# Mutational analysis of a minibinder against a MoaD/ThiS family protein

The site on this MoaD/ThiS family protein places exposed aromatic and aliphatic side chains beside charged residues and open backbone groups. A binder must cover the nonpolar surface while compensating the polar groups it shields from water.

Target sequence: MADVKLPAAFHVLTGGRKKLPVEGDSVREVLVGLDRECPGVLDRLMDKEGSVKRYVNVYRNDSDIRELAGLETTVANDDVIWIVPAVAGGSGA

Starting binder, 65 residues: NSKMKIIQVLMDIVRVKPGMSKKEIKEGQRELKKALYKKYPKKDVDLIVDKFYKRVFKAWRVDNQ

Structure prediction before any mutation:
Amino acid sequence: MADVKLPAAFHVLTGGRKKLPVEGDSVREVLVGLDRECPGVLDRLMDKEGSVKRYVNVYRNDSDIRELAGLETTVANDDVIWIVPAVAGGSGA
Amino acid sequence: NSKMKIIQVLMDIVRVKPGMSKKEIKEGQRELKKALYKKYPKKDVDLIVDKFYKRVFKAWRVDNQ
């Protein structure tokens, strides 16, 4: 079970939760499980082609998954998954 | 692990907004590193923050071409 760290930008979708345990053997499975708990998260993370959006960074522990196997990066028990948007949506004026 | 703590700070603090100039983004990177050097090893700060901002500038170039 992975510990998923959720950005403040996702507050509406997560009900204010900053972290959530999610089952999955890969980053892809963890993100799918996350969307089951917080519907709409995948739409914010993934483009229509099924890839992580270029301005969203996903880390397993201390490594960006793009330096690993991408969405197929293996996830072990007690791994930490960080979702770090590089560009915040504007809050409006 | 200082690297994961630095990632936590990136997640909580970094607010690159649409329409920011390259100069504004570089200033934010510099200010963030300066603050983090007070708490974490320079090597870890440079590694994590510079890689993160490399992605930011890549996205910025696409949006501003």

All structures and binding effects here are computed predictions, not measurements. Each design mutates the running best, initially the starting binder. Residues belong to the binder unless assigned to the target.

## Ile7Val, Met11Glu, Lys17Leu, Phe52Trp

In simulations, the design with valine in place of Ile7, glutamate of Met11, leucine of Lys17 and tryptophan of Phe52 is predicted to bind far less favorably than the running best. No reliable pose emerges. Met11 originally covers target Pro7, Trp82 and Val84, where burying a carboxylate is probably costly.

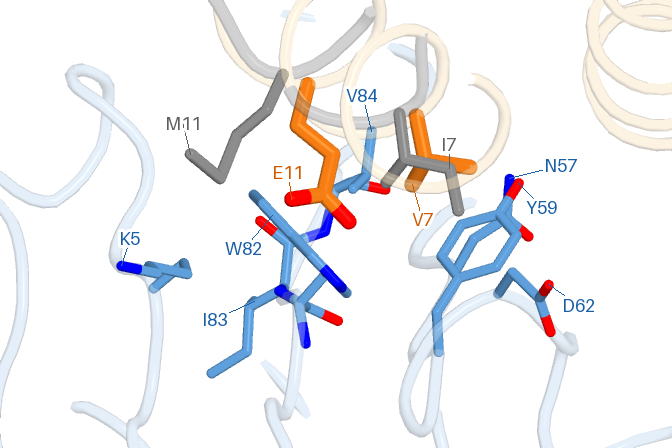
Glutamate in place of Met11 and valine of Ile7, overlaid on the earlier pose near target Trp82 and Val84 (old side chains gray, new orange, target blue). In every panel, a dashed line is a polar contact in that particular model; the text follows the consensus of the predictions, so the two can differ.

## Met4Tyr, Ile7Leu, Met11Val, Ala59Gln

Tyrosine in place of Met4, with leucine replacing Ile7, valine Met11 and glutamine Ala59, is likely a large setback. The binder's placement becomes uncertain. Met4, Ile7 and Met11 all meet target Trp82, so reshaping them together may spoil the fit around its ring.

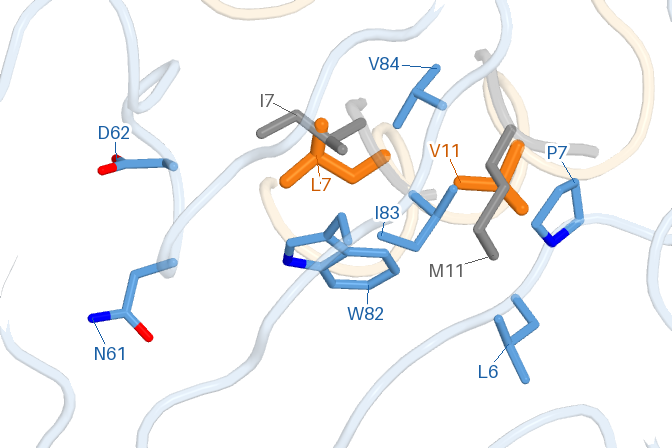
Valine in place of Met11 and leucine of Ile7, near target Pro7 and Trp82.

## Leu10Asn, Lys51Gln, Phe52Ala

Introducing asparagine in place of Leu10, glutamine of Lys51 and alanine of Phe52 gives a steep decline in predicted binding. No dependable complex results. Glutamine cannot reproduce the salt bridge to target Glu67, and alanine is presumably too small to cover target Val84, Pro85 and Ala86.

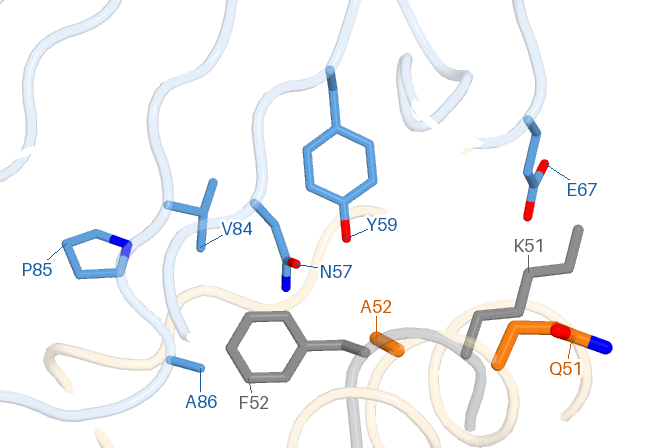
Alanine in place of Phe52 and glutamine of Lys51, overlaid near target Glu67 and Val84.

## Ile7Val, Lys51Glu, Phe52Lys

With valine in place of Ile7, glutamate of Lys51 and lysine of Phe52, the binder is predicted to end up much weaker. Its pose is unresolved, but the starting geometry suggests repulsion from target Glu67 and a charge stranded against target Val84.

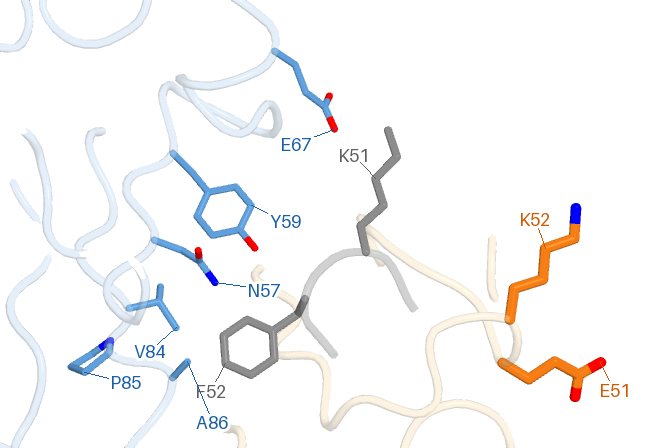
Lysine in place of Phe52 and glutamate of Lys51, overlaid near target Glu67 and Val84.

## Asn1Tyr, Arg15Leu, Val16Ala

In the modelled complex, tyrosine in place of Asn1, leucine of Arg15 and alanine of Val16 make binding far less favorable. Docking is uncertain. Possible losses include the Asn1 hydrogen bond to target Asp62 and the Val16 contact with target Val87.

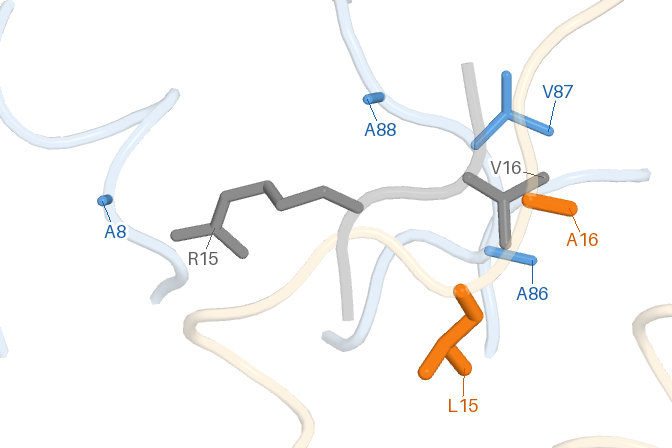
Alanine in place of Val16 and leucine of Arg15, near target Val87 and Ala88.

## Ile7Asn, Val16Ala, Phe52His

Combining asparagine in place of Ile7, alanine of Val16 and histidine of Phe52 is expected to be a major setback. No clear pose remains. Ile7 originally rests against target Tyr59 and Trp82, and Phe52 against target Val84, surfaces that probably suit polar replacements poorly.

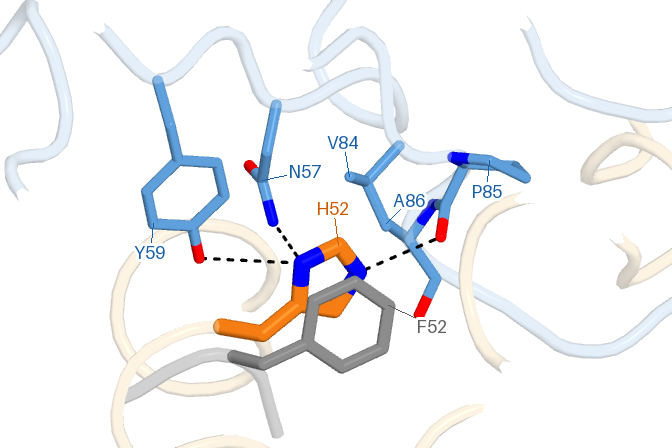
Histidine in place of Phe52, near target Val84 and Ala86.

## Phe52Gln, Arg55Ile, Ala59Tyr

Putting glutamine in place of Phe52, isoleucine of Arg55 and tyrosine of Ala59 brings a sharp drop in computed binding. The interface is undefined. Losing the phenyl ring and the Arg55 hydrogen bond to the backbone of target Arg54 may both contribute.

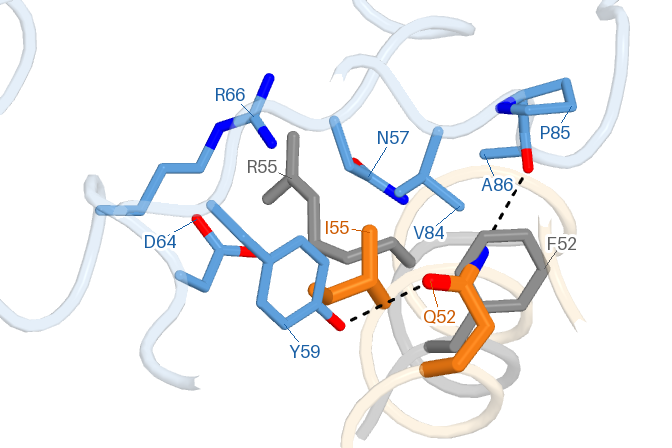
Glutamine in place of Phe52 and isoleucine of Arg55, near target Arg66 and Val84.

## Arg15Asp, Phe52Met, Arg55Ser, Val62Ile

Aspartate in place of Arg15, methionine of Phe52, serine of Arg55 and isoleucine of Val62 leave a much weaker predicted binder, without a trustworthy pose. Methionine lacks phenylalanine's flat face, and serine probably cannot match arginine's reach to target Asn57 and Arg66.

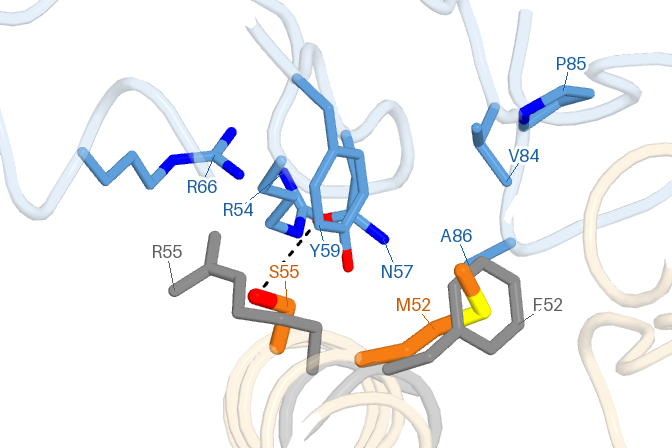
Methionine in place of Phe52 and serine of Arg55, near target Asn57 and Arg66.

## Ile7Val, Leu10Arg, Val56Ala

In simulations, the design with valine in place of Ile7, arginine of Leu10 and alanine of Val56 is predicted to bind far less favorably and lacks a settled position. Shorter side chains may loosen packing against target Trp82 and Ala86, while arginine brings charge near target Val84.

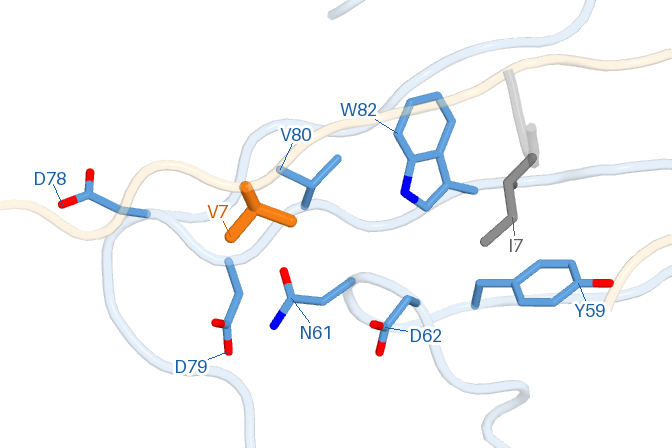
Valine in place of Ile7, overlaid near target Tyr59 and Trp82.

## Met11Gln, Arg15Lys, Val62Ile

Combining glutamine in place of Met11, lysine of Arg15 and isoleucine of Val62 is likely an improvement, and this design becomes the running best. Gln11 gives up methionine's packing against target Leu6 and Trp82 but hydrogen-bonds to the backbone of target Lys5 and Ile83. Its neutral amide can both donate and accept, which suits exposed backbone.

Whereas Arg15 only grazes the target, Lys15 hydrogen-bonds to the backbone of target Pro85 and contacts target Ala86. Ile62, like valine, lies against target Arg54. The new hydrogen bonds plausibly explain the gain, although no mutation is isolated.

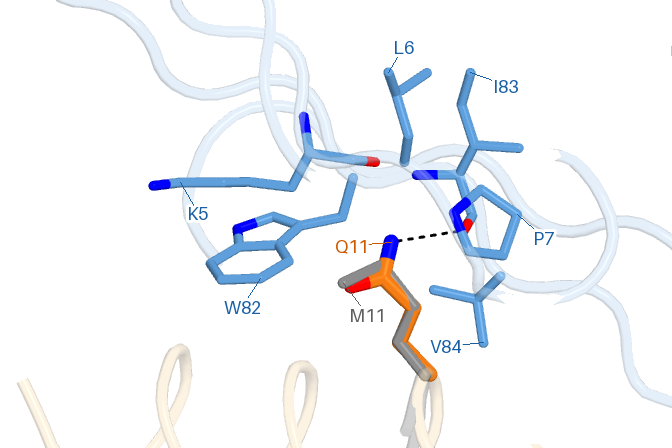
Glutamine in place of Met11, near target Lys5 and Ile83.

## Gln8Leu, Val16Arg, Ala59Tyr, Trp60Val

Introducing leucine in place of Gln8, arginine of Val16, tyrosine of Ala59 and valine of Trp60 gives a large predicted decline, with no reliable complex. Arginine may disturb the Val16 backbone pairing with target Ala86 and Ala88, and tyrosine may crowd target Arg54 and Tyr55, where alanine fits.

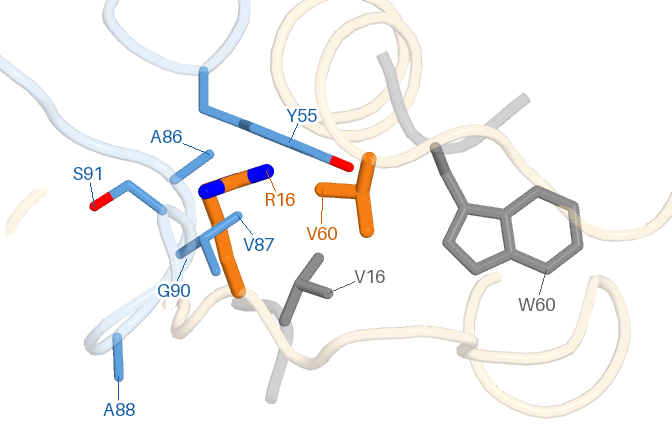
Arginine in place of Val16 and valine of Trp60, overlaid near target Tyr55 and Val87.

## Ile7Glu, Gln8Leu, Lys51Tyr, Val56Ala

With glutamate in place of Ile7, leucine of Gln8, tyrosine of Lys51 and alanine of Val56, the modelled binder ends up far weaker. Its placement is doubtful. Glutamate would sit beside the like-charged target Asp62, and tyrosine forfeits the salt bridge to target Glu67.

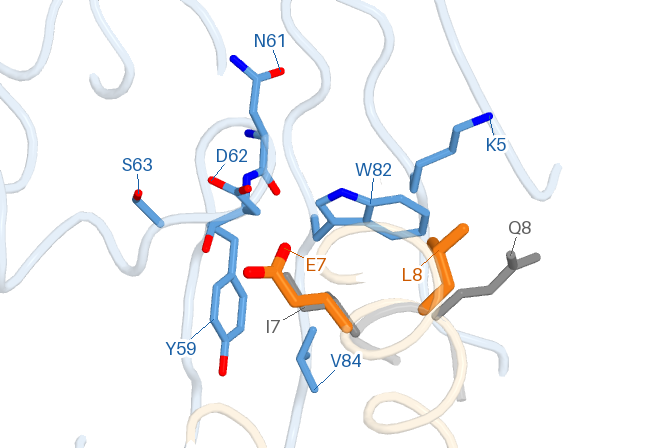
Glutamate in place of Ile7 and leucine of Gln8, overlaid near target Asp62 and Trp82.

## Lys3Arg, Leu10Tyr, Phe52Tyr

In the computed complex, arginine in place of Lys3 and tyrosine in place of both Leu10 and Phe52 make binding far less favorable. No pose is established. Phe52 fits against target Asn57, Val84 and Ala86, and Leu10 skims target Tyr59 and Val84, perhaps leaving little room for larger, hydroxyl-bearing residues.

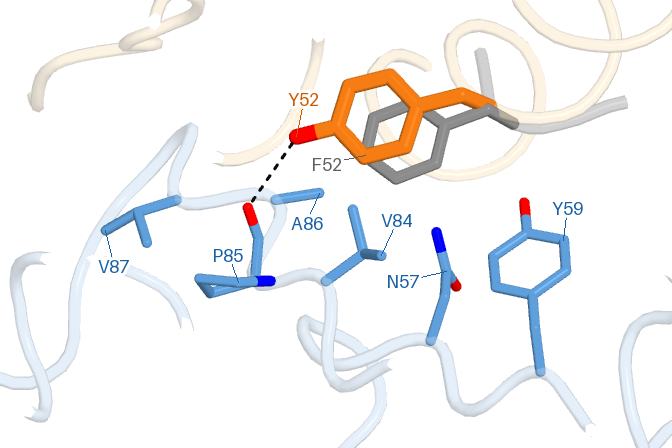
Tyrosine in place of Phe52, near target Asn57 and Val84.

## Lys15Arg, Val56Ile, Ala59Lys, Asp63Glu

Combining arginine in place of Lys15, isoleucine of Val56, lysine of Ala59 and glutamate of Asp63 is likely a severe setback. The bound arrangement is unclear. Lys59 could repel target Arg54, and longer side chains may misalign the bonds from Lys15 to target Pro85 and from Asp63 to target Arg54 and Tyr55.

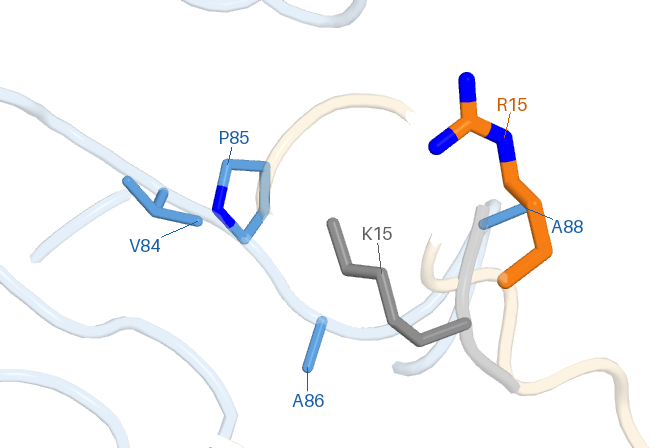
Arginine in place of Lys15, overlaid near target Pro85 and Ala86.

## Lys3Tyr, Gln8Val, Ile48Lys

Introducing tyrosine in place of Lys3, valine of Gln8 and lysine of Ile48 sharply lowers predicted binding. Tyr3 largely loses contact with target Asp62, and Arg55 leaves target Asn57. However, Val8 still meets target Trp82, while Lys48 and Lys15 gain hydrogen bonds to the target backbone at Asp62 and Ala86, respectively. These contacts do not explain so large a decline.

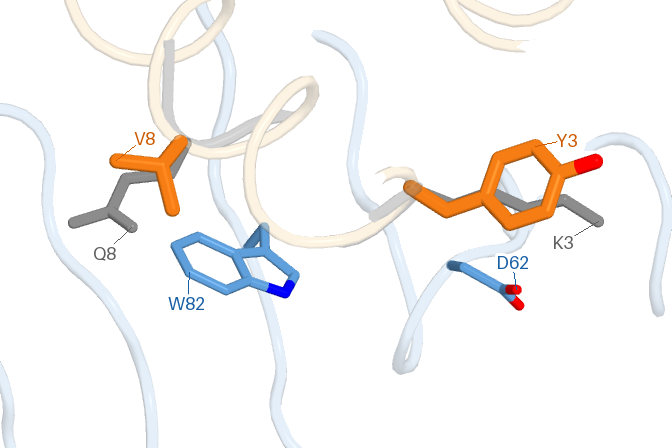
Valine in place of Gln8 and tyrosine of Lys3, near target Asp62 and Trp82.

## Met4Gln, Gln11Met, Ile48Met, Arg55Tyr

With glutamine in place of Met4, methionine of both Gln11 and Ile48, and tyrosine of Arg55, the design is predicted to bind much like the running best. Gln4 adds a hydrogen bond to target Trp82, and Tyr55 one to target Glu67. Met11 trades hydrogen bonds for packing, and Lys51 loses its salt bridge. Gains and losses may cancel, and the running best stays unchanged.

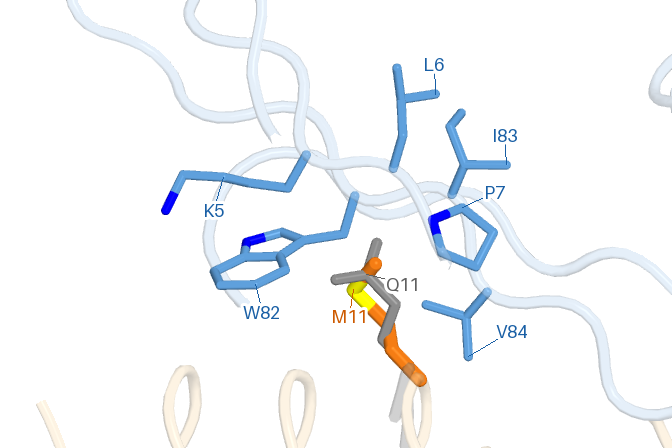
Methionine in place of Gln11, near target Lys5 and Trp82.

## Val16Ile, Lys17Pro, Glu31Arg, Arg55Tyr

In simulations, the design with isoleucine in place of Val16, proline of Lys17, arginine of Glu31 and tyrosine of Arg55 is predicted to bind more favorably, and it becomes the running best. Arg55 holds a positive charge close to target Arg66. Tyr55 removes that pairing, lies against target Asp64, Arg66 and Glu67, and hydrogen-bonds to the last.

Ile16 keeps the backbone bonds to target Ala86 and Ala88 but loses packing against target Val87. Pro17 may stiffen the loop, and Arg31 makes no persistent target contact. Relieved repulsion is a plausible contributor, but Tyr55 also occurs in the preceding, neutral design and cannot take sole credit.

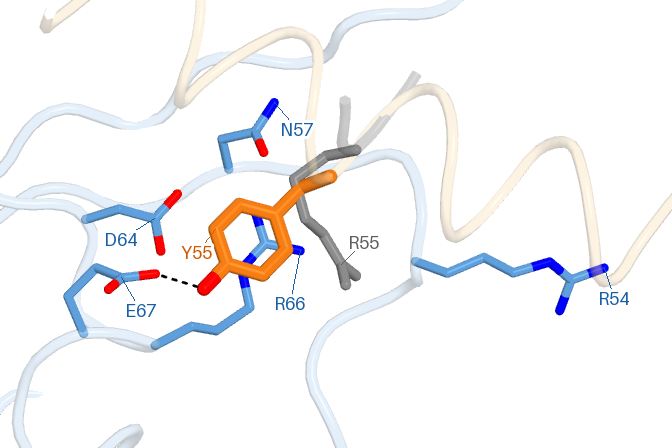
Tyrosine in place of Arg55, near target Asp64, Arg66 and Glu67.

## Final design and target preferences

The last design is the overall best, with far better predicted binding than the start. It carries the new residues Gln11, Lys15, Ile16, Pro17, Arg31, Tyr55 and Ile62.

Final sequence: NSKMKIIQVLQDIVKIPPGMSKKEIKEGQRRLKKALYKKYPKKDVDLIVDKFYKYVFKAWRIDNQ

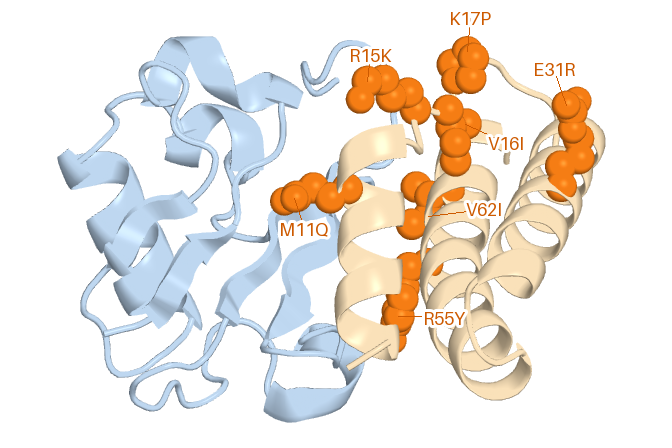
The final complex, with the target pale blue, the binder pale orange and mutated side chains as orange spheres.

The predictions favor nonpolar Met4 and Ile7, alongside Gln8, around target Trp82, and Phe52 against target Val84 and Ala86. They also favor satisfying the target backbone through a neutral amide at position 11 and main-chain pairing at position 16. On the third helix, preferred features are Lys51 and Lys54 facing target Glu67, an uncharged aromatic at 55, a small residue at 59, and Asp63 facing target Arg54.

The predictions disfavor acidic residues at 7, 11 or 51 and bulk at 59. Every design replacing Ile7 or Phe52, even conservatively, fares far worse. Because all mutations occur in groups, these positional preferences remain inferences.